Mutating a minibinder against a bacterial DNA glycosylase

The target was DNA-3-methyladenine glycosylase II from Klebsiella pneumoniae, possibly a single domain of it.

Target sequence: MVLLPWTPPYDWAWMVGFLQARAVAGVERFHDGGYSRSFGVEGHRGLIHLAPDEEAQGLRVTLSPGLQPVAEICYARIGQLFDLACDPRQVARTLGDLAQARPGLRLPGALDAFEQAVRAVLGQLVSVAMAARLTAKVAAGWGEPLAEAPGYVLFPTPKACPGPIRRR

Starting binder sequence: MSEEEEKFKEVLREFFEVQEEVDSNPNMSKDEKKRHVKRLVAYIRAHKGDPDFIFDFISLLRGKYPDNPQAQEFFRMLFLFLLE

Backbone model:
Amino acid sequence: MVLLPWTPPYDWAWMVGFLQARAVAGVERFHDGGYSRSFGVEGHRGLIHLAPDEEAQGLRVTLSPGLQPVAEICYARIGQLFDLACDPRQVARTLGDLAQARPGLRLPGALDAFEQAVRAVLGQLVSVAMAARLTAKVAAGWGEPLAEAPGYVLFPTPKACPGPIRRR
Amino acid sequence: MSEEEEKFKEVLREFFEVQEEVDSNPNMSKDEKKRHVKRLVAYIRAHKGDPDFIFDFISLLRGKYPDNPQAQEFFRMLFLFLLE
Repeated sequence: MVLLPWTPPYDWAWMVGFLQARAVAGVERFHDGGYSRSFGVEGHRGLIHLAPDEEAQGLRVTLSPGLQPVAEICYARIGQLFDLACDPRQVARTLGDLAQARPGLRLPGALDAFEQAVRAVLGQLVSVAMAARLTAKVAAGWGEPLAEAPGYVLFPTPKACPGPIRRR
Repeated sequence: MSEEEEKFKEVLREFFEVQEEVDSNPNMSKDEKKRHVKRLVAYIRAHKGDPDFIFDFISLLRGKYPDNPQAQEFFRMLFLFLLE
């Protein structure tokens, strides 16, 4: 377990509301203990578990054993998704009253560029809720099951989704 | 589907034009940057009523320019104005 710090304030409730509305069943899940999702990078795969720790001012992150070889990549991607590098003082200096209206707001990011591109393309065509359902169908149809975590699939890679070129 | 795709392409074109104007002038004042971003927000709202897909697009682009502080500031400003 590793603590990934943030500079307070952090509006976790707002971030959860935003991300949960977009949550892809079978890939990620918000729950009372935090957030869990499948992840794969550089041939390694597993689960990410994270939860906010307000006392320590950061995200407590647990990676399953399959992700330990790429732990630093995972931490960087989590930092991008949750906007952990944001300095609210710098934002307030730059944006003034605009930032002061939402002092703990962070910009949602992405763990994976291809996954986020799929989500964004579907989101231009339909509502947020429908895009999440369609993306879940993509994951169910082309995602690899994660053997160590029944009920989870990996979000597909470009090689898995497109037609015959990627199958040779 | 074609109409929605054309609207998306138009919004992206305007997005990148404004981003280039801001990025090409490193001495641009904060107020001038805000005016450019407000113009883009008005354009987005005129072409699409719901900014949700733009938020998802911003999430994607933040990863494309991870080491560009001006781009990250632009994305944050745009995001915040769209939430107003």

All structures and binding effects described here came from prediction, not from measurement.

The first design made the binder mutations Phe8→Val, Ser59→Arg, Arg76→Leu and Glu84→Ile. On the target, Phe8 had touched Gln124, Ser59 had hydrogen-bonded to the Pro108 backbone, Arg76 had formed a salt bridge with Asp83, and Glu84 had touched Leu98. The predicted hold on the target became far looser. Leu76 kept some hydrophobic contact but could not pair with Asp83, while Arg59 brought a positive charge close to the target's Arg22. Both electrostatic changes probably hurt, and the starting binder remained the working design.

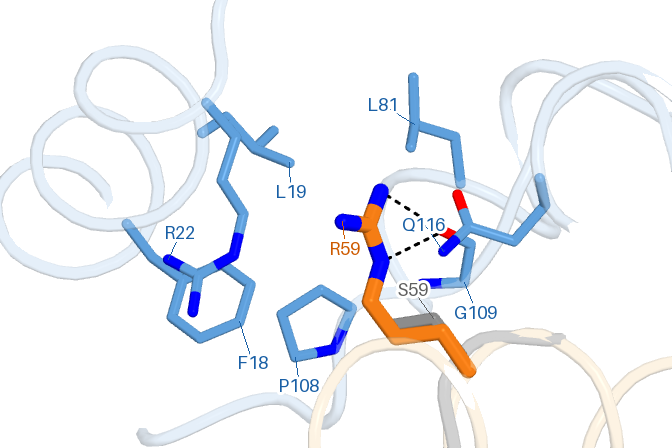
Ser59→Arg near the target's Phe18, Arg22 and Pro108, with the old side chain gray, the new one orange and target residues blue. Dashes in these pictures mark polar contacts in a single prediction; the discussion ignores those that don't recur across predictions.

Next came Asp52→His, Met77→Gly and Glu84→Leu. Asp52 had been salt-bridged to the target's Arg22, while Met77 and Glu84 had rested against its Leu95 and Leu98. With these mutations, the binder was expected to bind far worse, and no reliable bound arrangement emerged. Histidine lacks the negative charge that suits Arg22, and glycine both removes a side chain and tends to destabilize a helix, so either might have contributed.

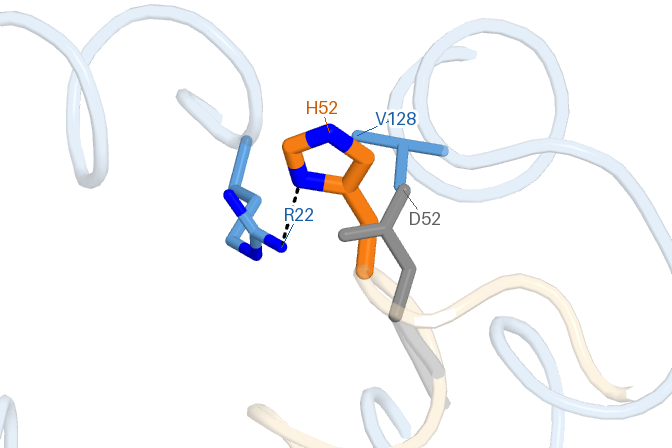
Asp52→His beside the target's Arg22 and Val128.

Lys30→Arg and Asp56→Ser altered a lysine that had hydrogen-bonded to the backbone of the target's Arg93 and an aspartate that had paired with its Arg22. Once they were introduced, the modelled interaction weakened. Arg30 bonded to the Thr94 backbone instead, and Ser56 lost the salt bridge but kept a backbone hydrogen bond to Gln116. The binder's Glu73 also left Thr94. These shifts did not establish which mutation was responsible.

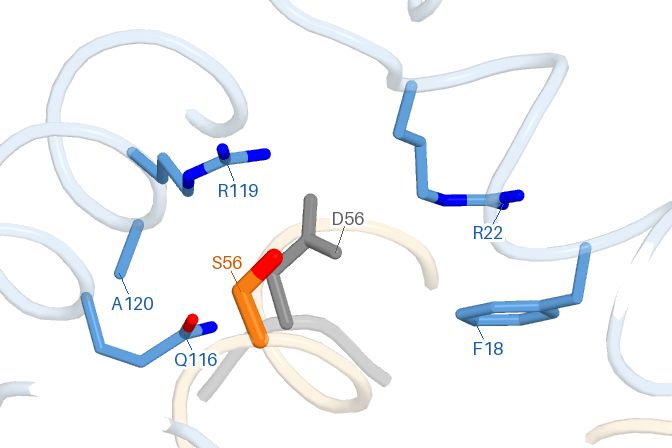
Asp56→Ser with the target's Arg22, Gln116 and Ala120.

Another design combined Lys30→Gln, Asp52→Phe, Phe81→Val and Glu84→Ile. Lys30 had lain against the target's Thr94, Asp52 against Arg22 and Val128, and the other two against Leu98. The computed consequence for complex formation was a large loss, and the binder could not be placed with confidence. Phenylalanine might have suited Val128, but it offered Arg22 no countercharge, a plausible cost among several simultaneous changes.

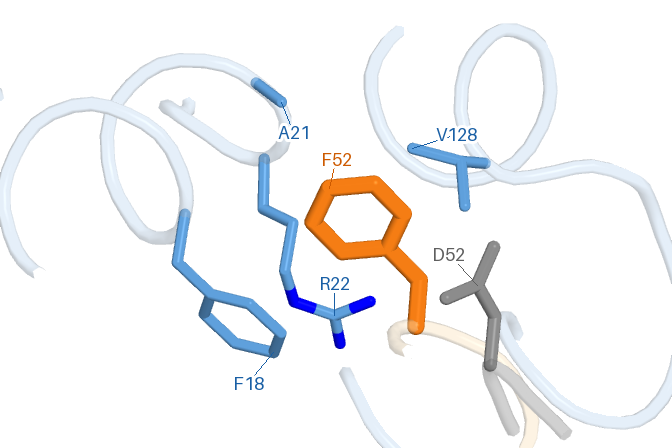
Asp52→Phe near the target's Phe18, Arg22 and Val128.

Phe57→Tyr and Leu80→Phe were evaluated together. Phe57 had only grazed the target's Ala120, and Leu80 had contacted its Leu98 and Leu105. The resulting binder was predicted to be tighter and became the working design. Tyr57 settled against Ala120 and hydrogen-bonded to Gln124, using the hydroxyl that phenylalanine lacks. Phe80 reached further across a hydrophobic patch, adding Val91, Leu95, Ala99 and Leu107. Fuller burial and the new polar contact both plausibly helped, although neither was tested alone.

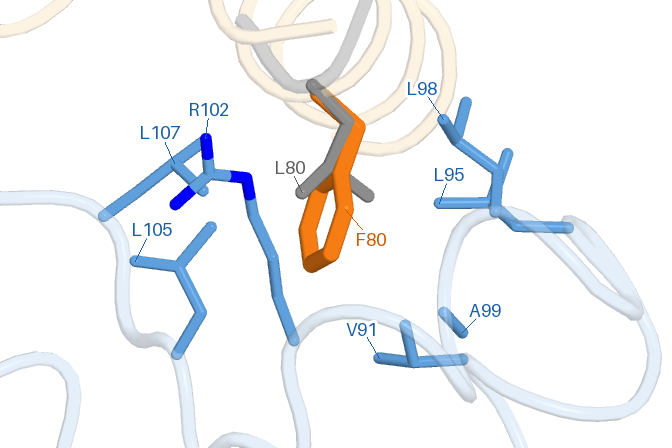
Leu80→Phe among the target's Val91, Leu95, Leu98, Ala99, Leu105 and Leu107.

The mutations Arg62→Met, Leu83→Phe and Glu84→Thr followed. Arg62 had bonded to the target's Asp83 and Leu107 backbone, the binder's Leu83 had sat against Trp14, Arg102 and Leu105, and Glu84 had touched Leu98. In short, the prediction was much worse binding, with no dependable model of the complex. Methionine is long like arginine but cannot form its salt bridge or side-chain hydrogen bonds. The larger ring at position 83 may also have fitted poorly.

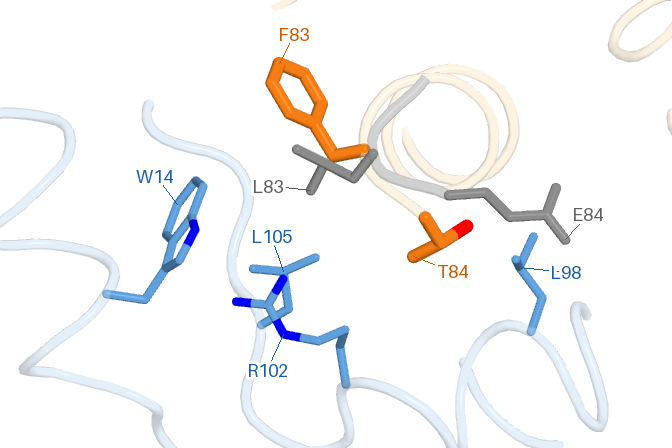
Leu83→Phe and Glu84→Thr with the target's Trp14, Leu98, Arg102 and Leu105.

A further design carried Leu12→Tyr, Asp56→Gln, Ser59→Ile and Phe80→Pro. On the target, Leu12 had brushed Gln124, Asp56 had paired with Arg22, Ser59 had bonded to Pro108, and Phe80 had covered the patch around Leu95. The modelled hold was far looser. Tyr12 made no lasting contact, Gln56 traded the salt bridge for a hydrogen bond to Gln116, and Ile59 reached Phe18. Pro80 retained only Leu105. Proline was the likeliest culprit, since it vacated the patch and probably distorted the binder's fourth helix.

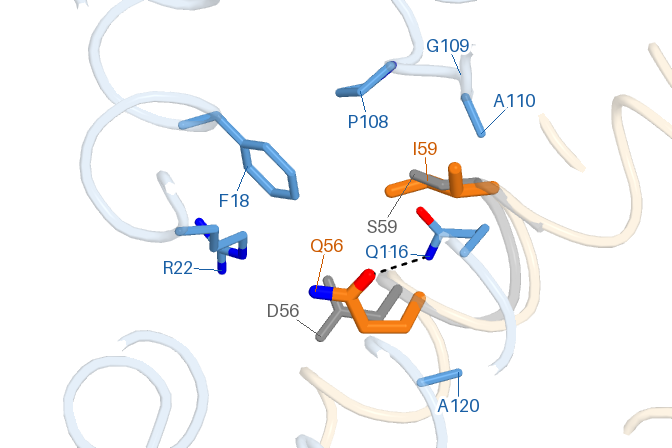
Ser59→Ile and Asp56→Gln near the target's Phe18, Arg22, Pro108 and Gln116.

Phe8→Val, Asp56→Pro and Phe81→Leu replaced residues that had met the target's Gln124, Arg22 and Leu98, respectively. With these in place, the binder was expected to bind about equally well, and the working design stood. Val8 and Leu81 kept their partners, suggesting that neither contact required a ring. Pro56 gave up the salt bridge but still touched Ala120 and bonded to Gln116 through its backbone. The charge at position 56 therefore appeared dispensable.

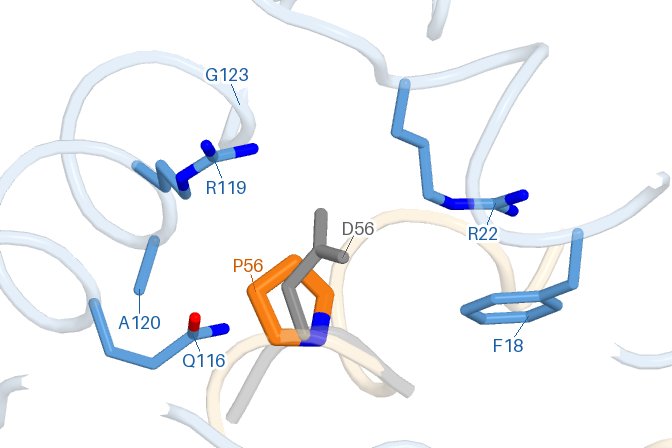
Asp56→Pro with the target's Arg22, Gln116 and Ala120.

In the design with Lys48→Gly, Leu61→Gly and Glu73→Ile, only Glu73 had been in regular contact with the target, hydrogen-bonding to Thr94. Once these mutations were made, the predicted interaction strengthened, and all were carried forward. Ile73 lay against Thr94, while the glycines stayed out of the interface. Elsewhere, the binder's Phe8 reached Leu125, and Asp56 exchanged its Arg22 salt bridge for another hydrogen bond to Gln116. A small repositioning may have helped, but the contacts offered no clear explanation.

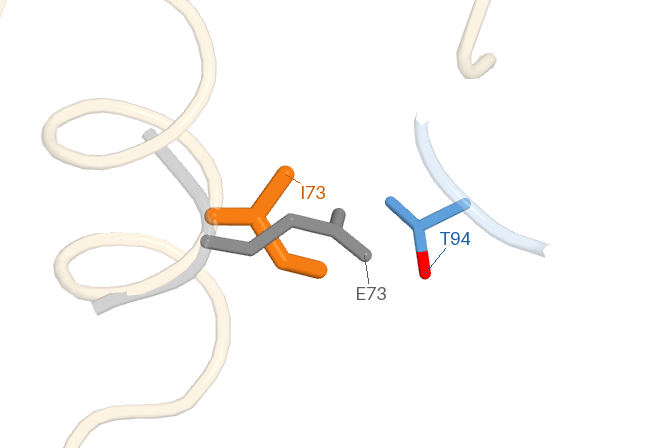
Glu73→Ile beside the target's Thr94.

Phe55→Leu and Arg76→Val were then introduced. Phe55 had rested on the target's Phe18, and Arg76 had paired with its Asp83 while lying along Val91 and Leu107. The predicted consequence was a large loss in binding, and the binder's placement became uncertain. Valine, like leucine earlier, could not supply the reach or charge of Arg76, which probably mattered. Removing the aromatic contact with Phe18 may have added to the cost.

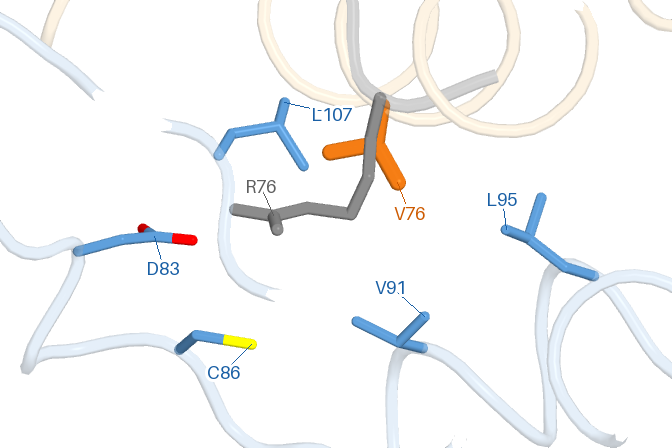
Arg76→Val near the target's Asp83, Cys86, Val91 and Leu107.

Under evaluation next were Lys34→Ala and Ser59→Gln. Lys34 had made only glancing contact with the target's Leu95, and Ser59 had bonded to its Pro108 backbone. The resulting binder was computed to be about as tight as the working design and did not replace it. Ala34 fell out of contact, while Gln59 bonded to the Gly109 backbone and reached Phe18. Position 59 seemed to have room for a larger uncharged side chain.

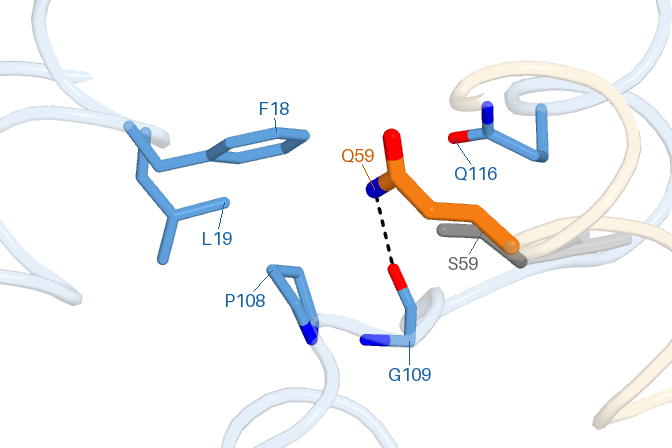
Ser59→Gln with the target's Phe18, Pro108, Gly109 and Gln116.

Lys30→Val, Asp56→Pro, Ser59→Ile and Arg62→Lys came together. On the target, Lys30 had touched Thr94, Asp56 had bonded to Gln116, Ser59 to Pro108, and Arg62 to Asp83 and Leu107. The prediction, in brief, was better binding, and this became the working design. Val30 hardly met the target, Pro56 kept the backbone bond to Gln116, and Lys62 preserved the arginine's interactions. Ile59 lost the serine's hydrogen bond but added Phe18 and Ala110 to its neighbors. That nonpolar contact may have helped, though the gain belonged to the set as a whole.

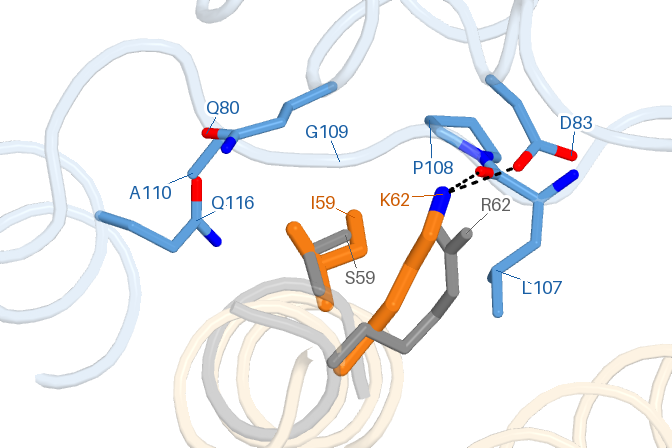
Ser59→Ile and Arg62→Lys near the target's Asp83, Leu107, Pro108 and Ala110.

The next mutations were Glu4→Thr, Glu5→Leu, Phe8→Tyr and Pro56→Ala. The first three residues had lain by the target's Leu125, Glu4 only marginally and Phe8 also touching Gln124, while Pro56 had met Gln116 and Ala120. The predicted hold was neither tighter nor looser, and the mutations were not kept. Tyr8 lost Gln124, but the other contacts persisted. Ala56 made the same ones as proline, as would be expected at a position that bonded through its backbone.

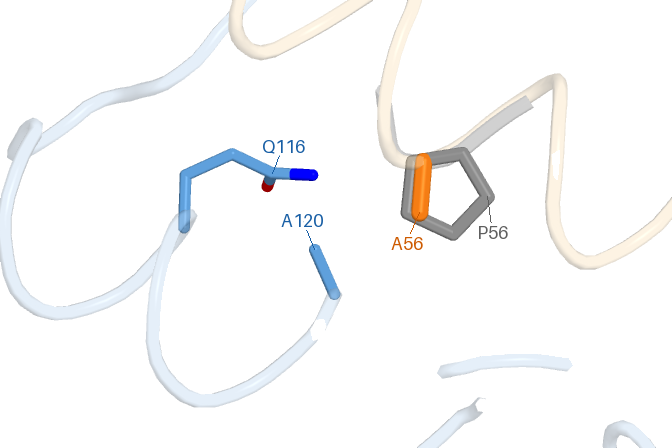
Pro56→Ala beside the target's Gln116 and Ala120.

Glu5→Leu was also paired with Lys62→His. Glu5 had touched the target's Leu125, and Lys62 had bonded to its Asp83 and Leu107 backbone. With this pair, the binder was expected to bind worse. Leu5 still met Leu125, whereas His62 touched both of the lysine's partners but bonded to neither. Because Leu5 had been tolerated in the preceding design, the shorter, mostly neutral histidine was the probable cause.

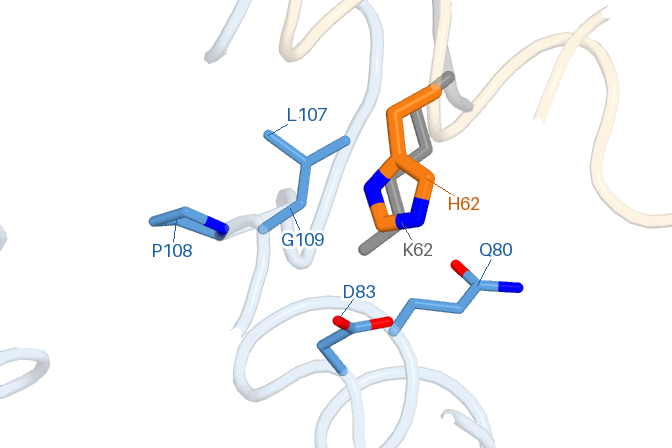
Lys62→His with the target's Asp83, Leu107 and Pro108.

Glu5→Arg, Lys62→Tyr and Phe79→His were made together. Glu5 had met the target's Leu125, Lys62 had paired with Asp83, and Phe79 had nestled among Trp14, Phe18, Leu107 and Pro108. Once they were introduced, the computed interaction weakened. Arg5 stayed on Leu125. Tyr62 hydrogen-bonded to Asp83 but lost the salt bridge and the bond to the Leu107 backbone, while His79 gained Leu105 but lost Phe18 and Pro108. The missing charge and a more polar ring in hydrophobic surroundings could each have been costly.

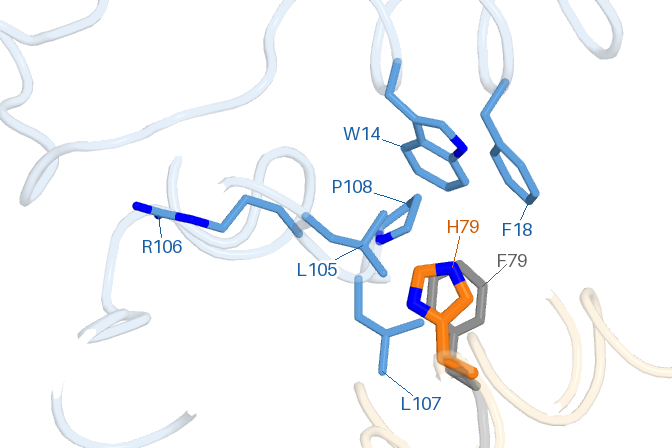
Phe79→His among the target's Trp14, Phe18, Leu105, Leu107 and Pro108.

The best design overall carried Lys30→Val, Lys48→Gly, Asp56→Pro, Phe57→Tyr, Ser59→Ile, Leu61→Gly, Arg62→Lys, Glu73→Ile and Leu80→Phe. It was predicted to bind far better than the starting binder, with a confidently modelled interface.

Final binder sequence: MSEEEEKFKEVLREFFEVQEEVDSNPNMSVDEKKRHVKRLVAYIRAHGGDPDFIFPYIILGKGKYPDNPQAQIFFRMLFFFLLE

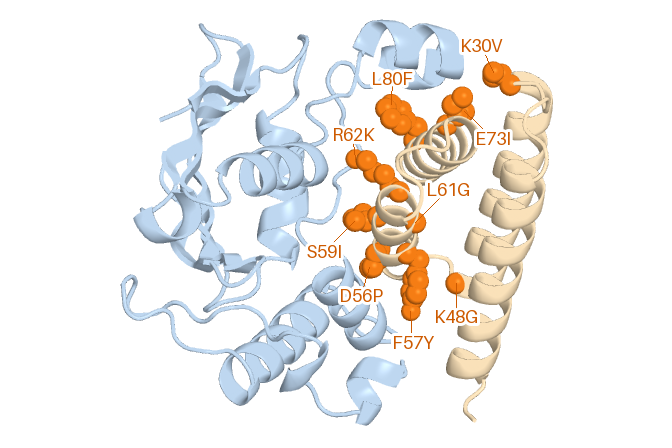
The whole final complex, with the target pale blue, the binder pale orange and side chains that differ from the start shown as orange spheres.

The predictions favored a binder whose third and fourth helices covered the target's hydrophobic surface. The preferred side chains were phenylalanine at binder position 80 for the patch around Leu95 and Leu98, phenylalanines at 55 and 79 near Phe18, leucine at 83 beside Trp14, and isoleucine at 59 against Phe18 and the Pro108 loop. Tyrosine at 57 added a hydrogen bond to Gln124. Around this core, the models favored complementary charges: aspartate at 52 for the target's Arg22, and arginine at 76 with lysine or arginine at 62 for its Asp83. Binder positions 5, 8, 34, 56 and 81 appeared more permissive.

Since mutations always came in groups, the individual preferences remained inferences. Changes at binder position 84, for instance, appeared only in much poorer predictions, but always alongside a lost salt bridge. The predictions argued most consistently against removing the charge at 52, 62 or 76, and also disfavored arginine at 59, histidine at 79, and glycine at 77 or proline at 80 within the fourth helix.